# Mutating a minibinder against a transposase IS4-like protein

The target was the transposase IS4-like domain-containing protein from Dictyoglomus, possibly a single domain of it.

Target sequence: MILLIESISLLLPLIPKGTVFIFDREFTYRRLMEFLKDKGMNFVIRLKKNVYVNEKLITMLPKGIYEGVLIHGIVANVYIRGYEVINGKEDFYAYVTSLPKESIE

Starting binder: MKVYRVELKNSIIVVLSKEELMRNPNDVMRVVKREARRARRRGKLLIIDFTKEPERLARELRKLQ

All structures and outcomes here were computed rather than measured, and real binding may differ.

## Variant 1: K33→R and F50→L

Binder K33, in helix 2, lay against target L14. Binder F50, in strand 3, touched target F21 and F23 and shared a backbone hydrogen bond with I22. What happened to predicted binding was that it stayed about level, so the starting design remained the parent.

R33 still reached L14, while L50 lost F21 but kept F23 and the hydrogen bond. The aromatic ring seemed dispensable.

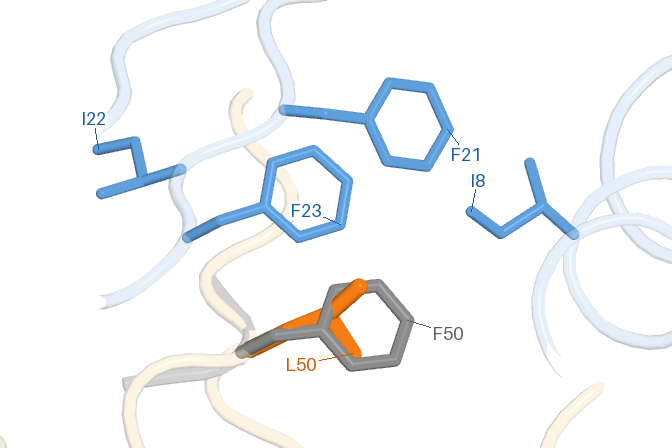
F50→L beside target I8, F21, I22 and F23, with the old side chain gray, the new one orange and target residues blue. Dashes in these pictures mark polar contacts in a single prediction; a bond that most other predictions lack is treated as absent in the text.

## Variant 2: V32→Y and L64→P

Binder V32, in helix 2, touched target L11, and L64, in helix 3, grazed target E105. Against the parent, the pair was predicted to make a far poorer binder.

Y32 reached target L11 and I15, while binder A36 lost I15 and P64 had no stable contact. Tyrosine may have crowded the interface, or proline may have disturbed its helix.

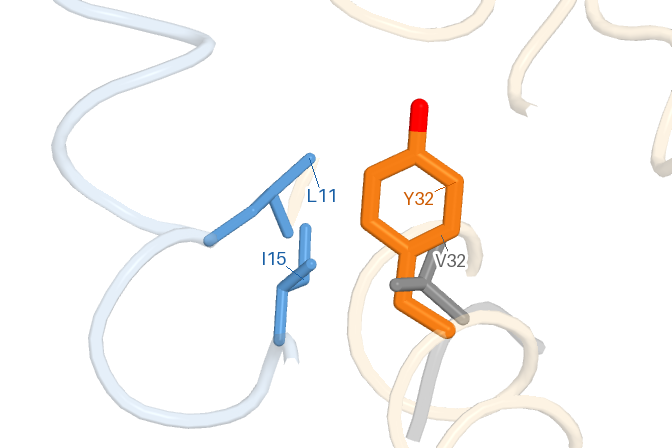
V32→Y beside target L11 and I15.

## Variant 3: L45→N and L57→A

Binder L45, in strand 3, rested on target V20, and L57, in helix 3, on target I22. With these mutations, affinity was expected to increase, and this variant became the parent.

Neither new residue held a lasting contact, so the contacts did not explain the gain.

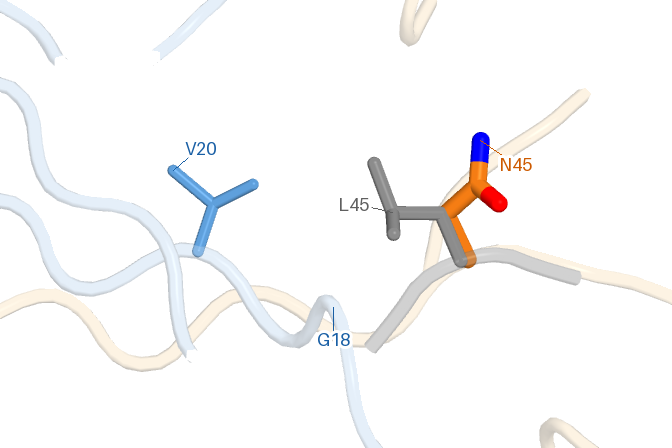
L45→N beside target G18 and V20.

## Variant 4: L21→S and R56→V

Binder L21, in helix 1, sat against target S7 and L11, while R56, in helix 3, had no regular partner. With the parent as the baseline, the mutations sharply lowered modelled affinity.

Neither replacement engaged the target, and the binder shifted, its K18 forming salt bridges with target D24 and E26. Small, polar serine probably removed a hydrophobic anchor.

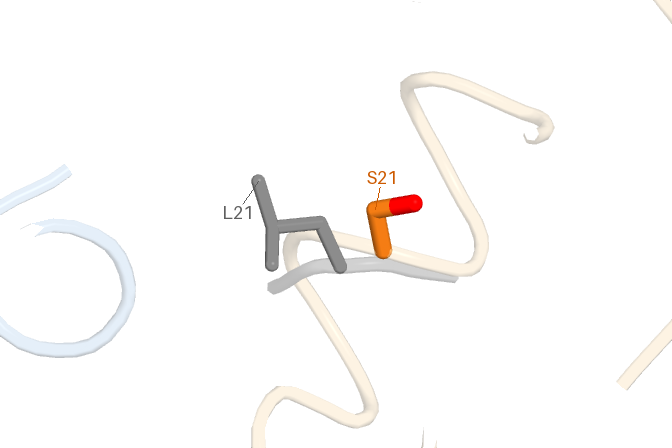
L21→S, with the parent laid onto the variant's pose.

## Variant 5: K33→L and D49→M

Binder K33 touched target L14, and D49, in strand 3, touched target I22. In this binder, the mutations greatly reduced predicted binding.

Both replacements kept those partners, and binder I48 gained target T19, leaving the loss unexplained by contacts. Exchanging two charges for greasy side chains may have been unfavorable.

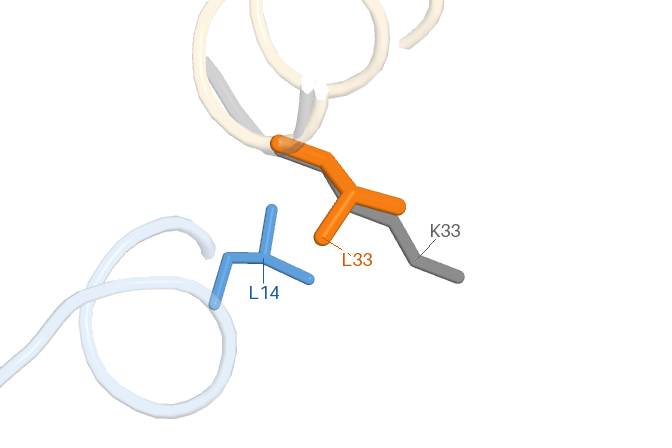
K33→L beside target L14.

## Variant 6: K18→A and N45→L

Binder K18, in helix 1, leaned on target L4, whereas N45 had no stable contact. Computed binding went up, and this variant became the parent, carrying L57→A forward.

A18 only brushed target L4 and F27. The restored L45 regained target V20, and binder I48 added target I15 and T19. Closer hydrophobic packing along the strand may have helped, though neither mutation could be credited alone.

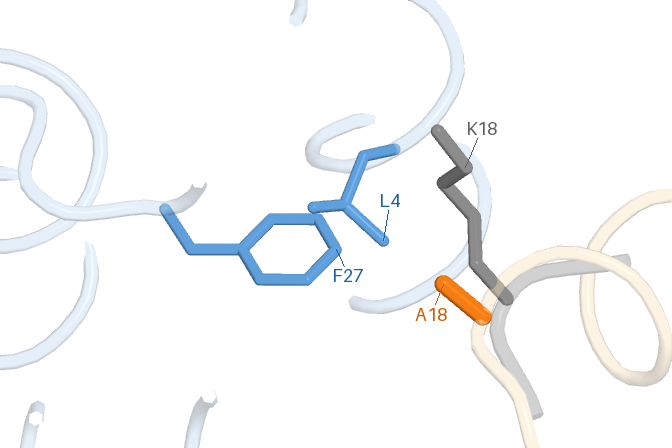
K18→A beside target L4 and F27.

## Variant 7: A36→E and F50→L

Binder A36, in helix 2, met target I15, while F50 touched target I8, F21 and F23 and hydrogen-bonded to I22. Against the new parent, the variant was predicted to bind far more weakly.

It could not be placed reliably on the target. Since F50→L had been tolerated in variant 1, the likelier cause was a charged glutamate facing hydrophobic I15.

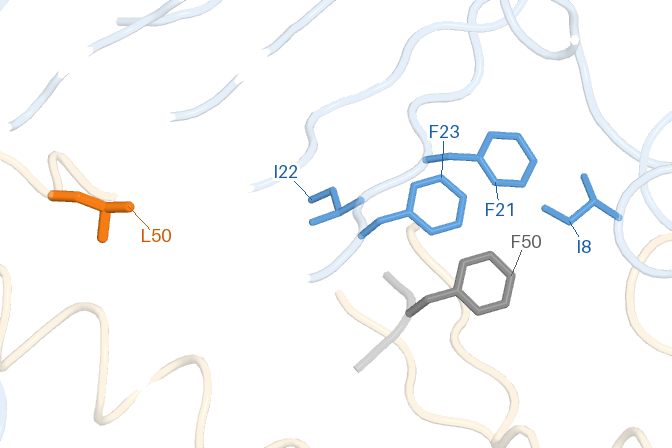
F50→L laid onto the parent's pose, beside target I8, F21, I22 and F23.

## Variant 8: V28→I and A36→I

In binder helix 2, V28 skimmed target L11 and A36 contacted target I15. With isoleucine at both positions, affinity was expected to decrease steeply.

I28 still only skimmed L11. I36 spread across target L14, I15 and P16, but binder L46 and I48 both lost I15. The branched side chain probably displaced its neighbors, so its extra contacts came at a price.

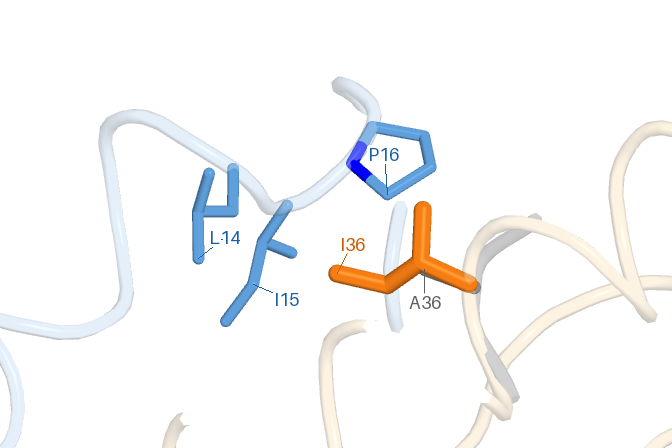
A36→I beside target L14, I15 and P16.

## Variant 9: A36→I and K52→N

Binder A36 touched target I15, and K52, in a loop, formed a salt bridge with target E26. Relative to the parent, the mutations greatly lowered predicted affinity.

I36 again covered target L14, I15 and P16, binder L46 again lost I15, and N52 gave up the salt bridge. The repeat suggested crowding at position 36, although the missing charge could also have mattered.

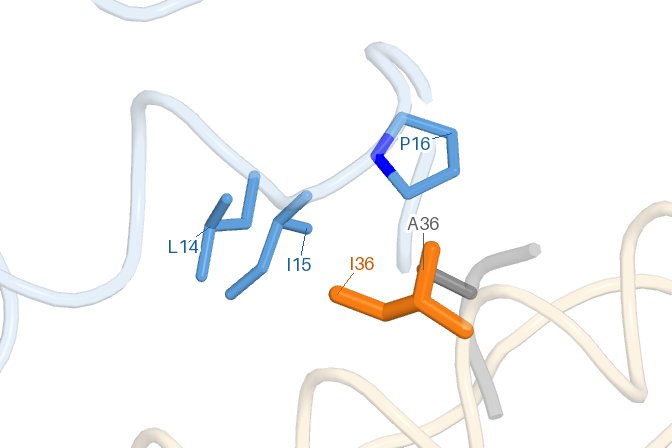
A36→I with target L14, I15 and P16.

## Variant 10: A18→W and L45→Y

Binder A18 lightly touched target L4 and F27, and L45 lay on target V20. In this binder, the aromatic pair reduced modelled binding.

W18 settled against target L3, L4 and S7, but Y45 let go of V20, and binder I48 lost target I15 and T19. Losses along the strand apparently outweighed the new helix contacts.

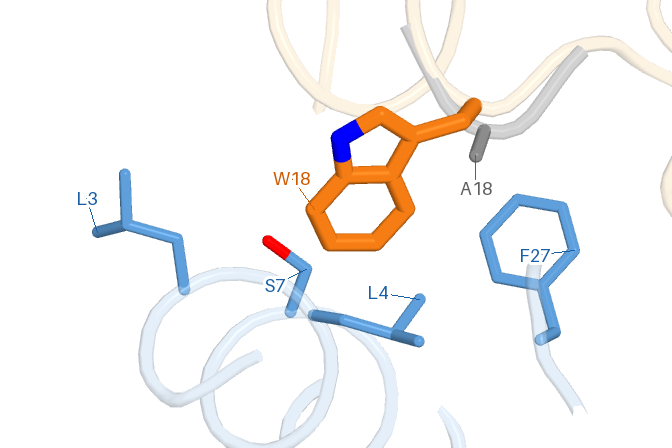
A18→W beside target L3, L4, S7 and F27.

## Variant 11: K33→E and F50→L

Binder K33 contacted target L14, and F50 nestled among target I8, F21 and F23. Predicted binding stayed roughly where it was, and the parent was kept.

E33 retained L14 despite the reversed charge, suggesting that the sign mattered little. L50 kept F23 and the backbone bond to target I22, which strengthened the case against A36→E in variant 7.

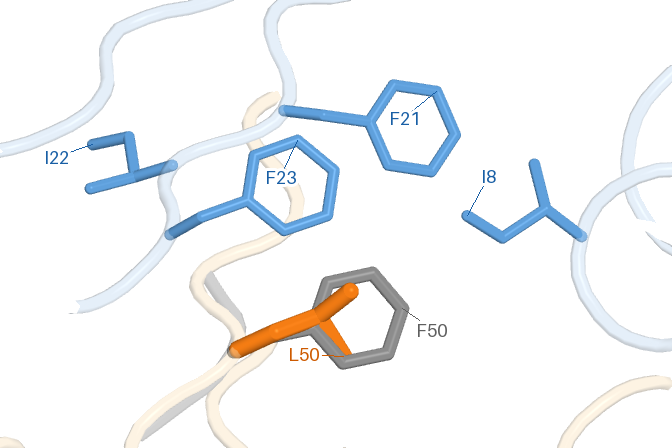
F50→L beside target I8, F21, I22 and F23.

## Variant 12: L21→V and A36→V

Binder L21 touched target S7, I8 and L11, and A36 touched target I15. Against the parent, the valines were predicted to leave a poorer binder.

V21 met target S7 and L10, V36 moved to target P16, and binder V32 and L46 lost target L11 and I15, respectively. Valine was perhaps too short at 21 and too bulky at 36.

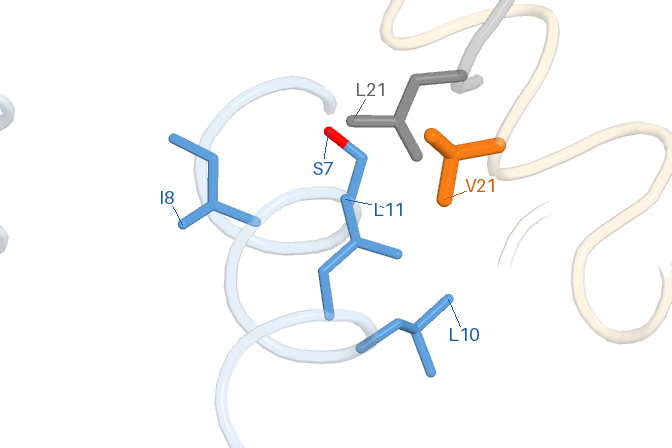
L21→V beside target S7, I8, L10 and L11.

## Variant 13: R5→A and D49→H

Binder R5, in strand 1, had no consistent target partner, and D49 touched target I22. With these mutations, affinity was expected to stay about the same, and the parent stood.

A5 likewise made no lasting contact, and H49 kept I22. Position 49 did not appear to need a negative charge.

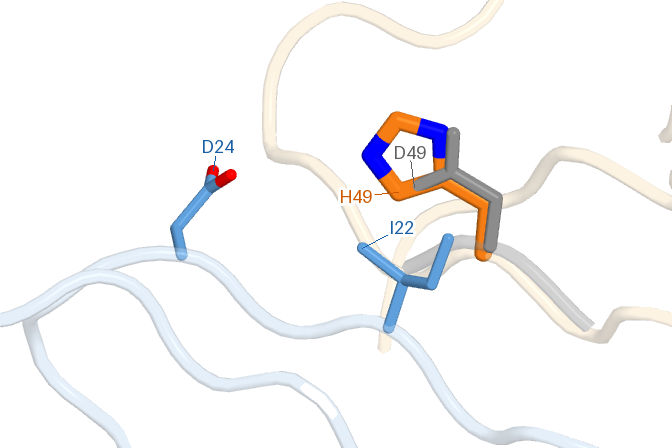
D49→H beside target I22 and D24.

## Variant 14: I48→R and K52→E

Binder I48 touched target I15, T19 and F21 and made backbone hydrogen bonds with V20 and I22. Binder K52 paired with target E26. With the parent as the baseline, the mutations drastically lowered computed affinity.

No trustworthy arrangement of the complex emerged. Arginine probably put a charge into hydrophobic packing, and glutamate may have repelled E26, but their effects could not be separated.

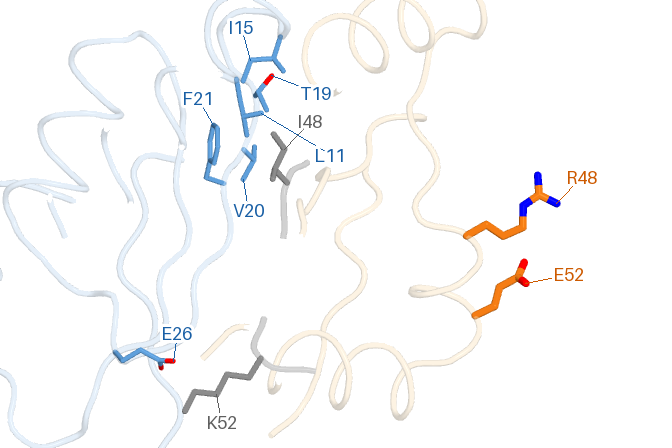
I48→R and K52→E laid onto the parent's pose, beside target L11, I15, T19, V20, F21 and E26.

## Variant 15: L45→P and L46→K

Binder L45 covered target V20, while L46 touched target I15 and T19 and bonded to the V20 backbone. In this binder, the mutations severely reduced predicted binding.

The binder's placement became uncertain. Proline lacks a backbone NH and could have distorted the strand, while lysine likely suited hydrophobic I15 poorly.

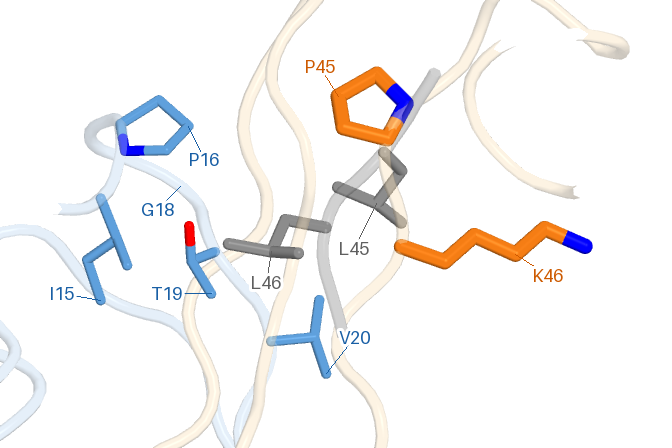
L45→P and L46→K laid onto the parent's pose, beside target I15, P16, G18, T19 and V20.

## Variant 16: K33→Y and D49→N

Binder K33 lay against target L14, and D49 against target I22. Modelled binding went down sharply.

Both contacts survived, but binder L21 lost target I8 and L11, and binder M22 lost target L3. Arginine and glutamate had been tolerated at 33, whereas leucine and tyrosine accompanied large losses. This hinted at a preference for charge, although both losses also involved position 49.

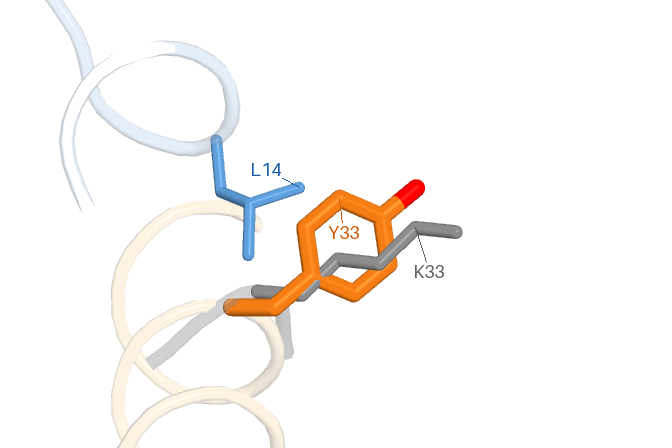
K33→Y beside target L14.

## Variant 17: A18→Y and M29→W

Binder A18 grazed target L4 and F27, and M29, in helix 2, spanned target L10 and L14. Against the parent, the variant was predicted to be a poorer binder.

Y18 touched L4, W29 switched to target L11, and binder L21 and F50 lost target I8. Either large ring may have disturbed the surrounding fit.

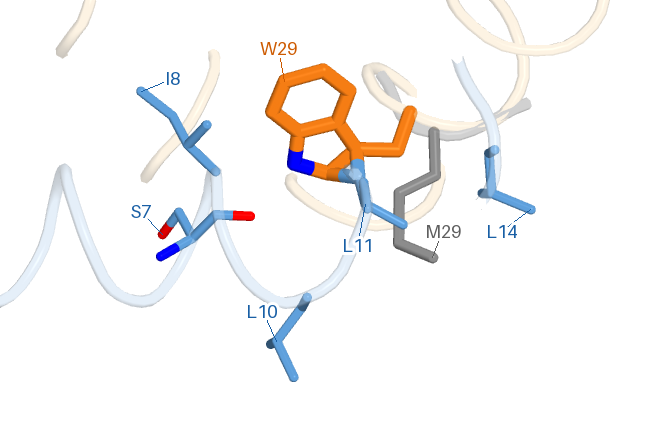
M29→W beside target S7, I8, L10, L11 and L14.

## The final design

Variant 6 was the best overall and was predicted to bind far better than the start. Because position 45 had returned to leucine, it carried only K18→A and L57→A.

Final binder: MKVYRVELKNSIIVVLSAEELMRNPNDVMRVVKREARRARRRGKLLIIDFTKEPERAARELRKLQ

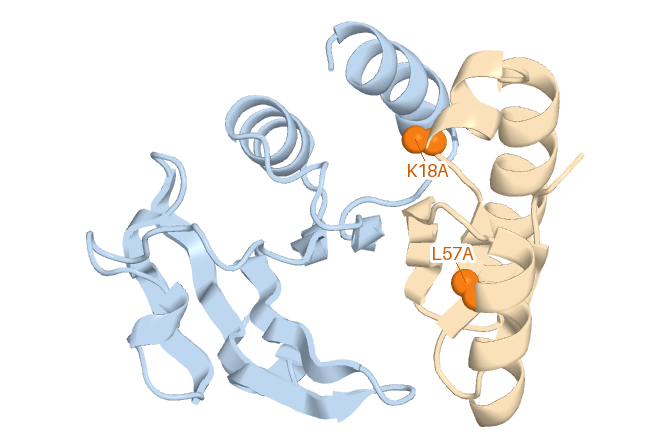
The final complex, with the target pale blue, the binder pale orange and the side chains changed by K18→A and L57→A as orange spheres.

## What this target wanted

The predictions favored backbone pairing of binder L46, I48 and F50 with target V20 and I22, supported by hydrophobic side chains from 45 to 48. Leucine could stand in at 50, while variants bringing proline to 45 or positive charge to 46 or 48 fared badly. Nearby, binder K52 complemented target E26.

Against the target's helix, the predictions favored leucine at binder position 21, methionine at 29 and valine at 32, with a long, charged residue probably best at 33. Position 36, facing target I15, appeared to need something as small as alanine. The best design also had alanine at 18 and 57, and variants with bulky aromatics at 18, 29, 32, 33 or 45 did worse. Since mutations always came in pairs, each of these preferences remained an inference.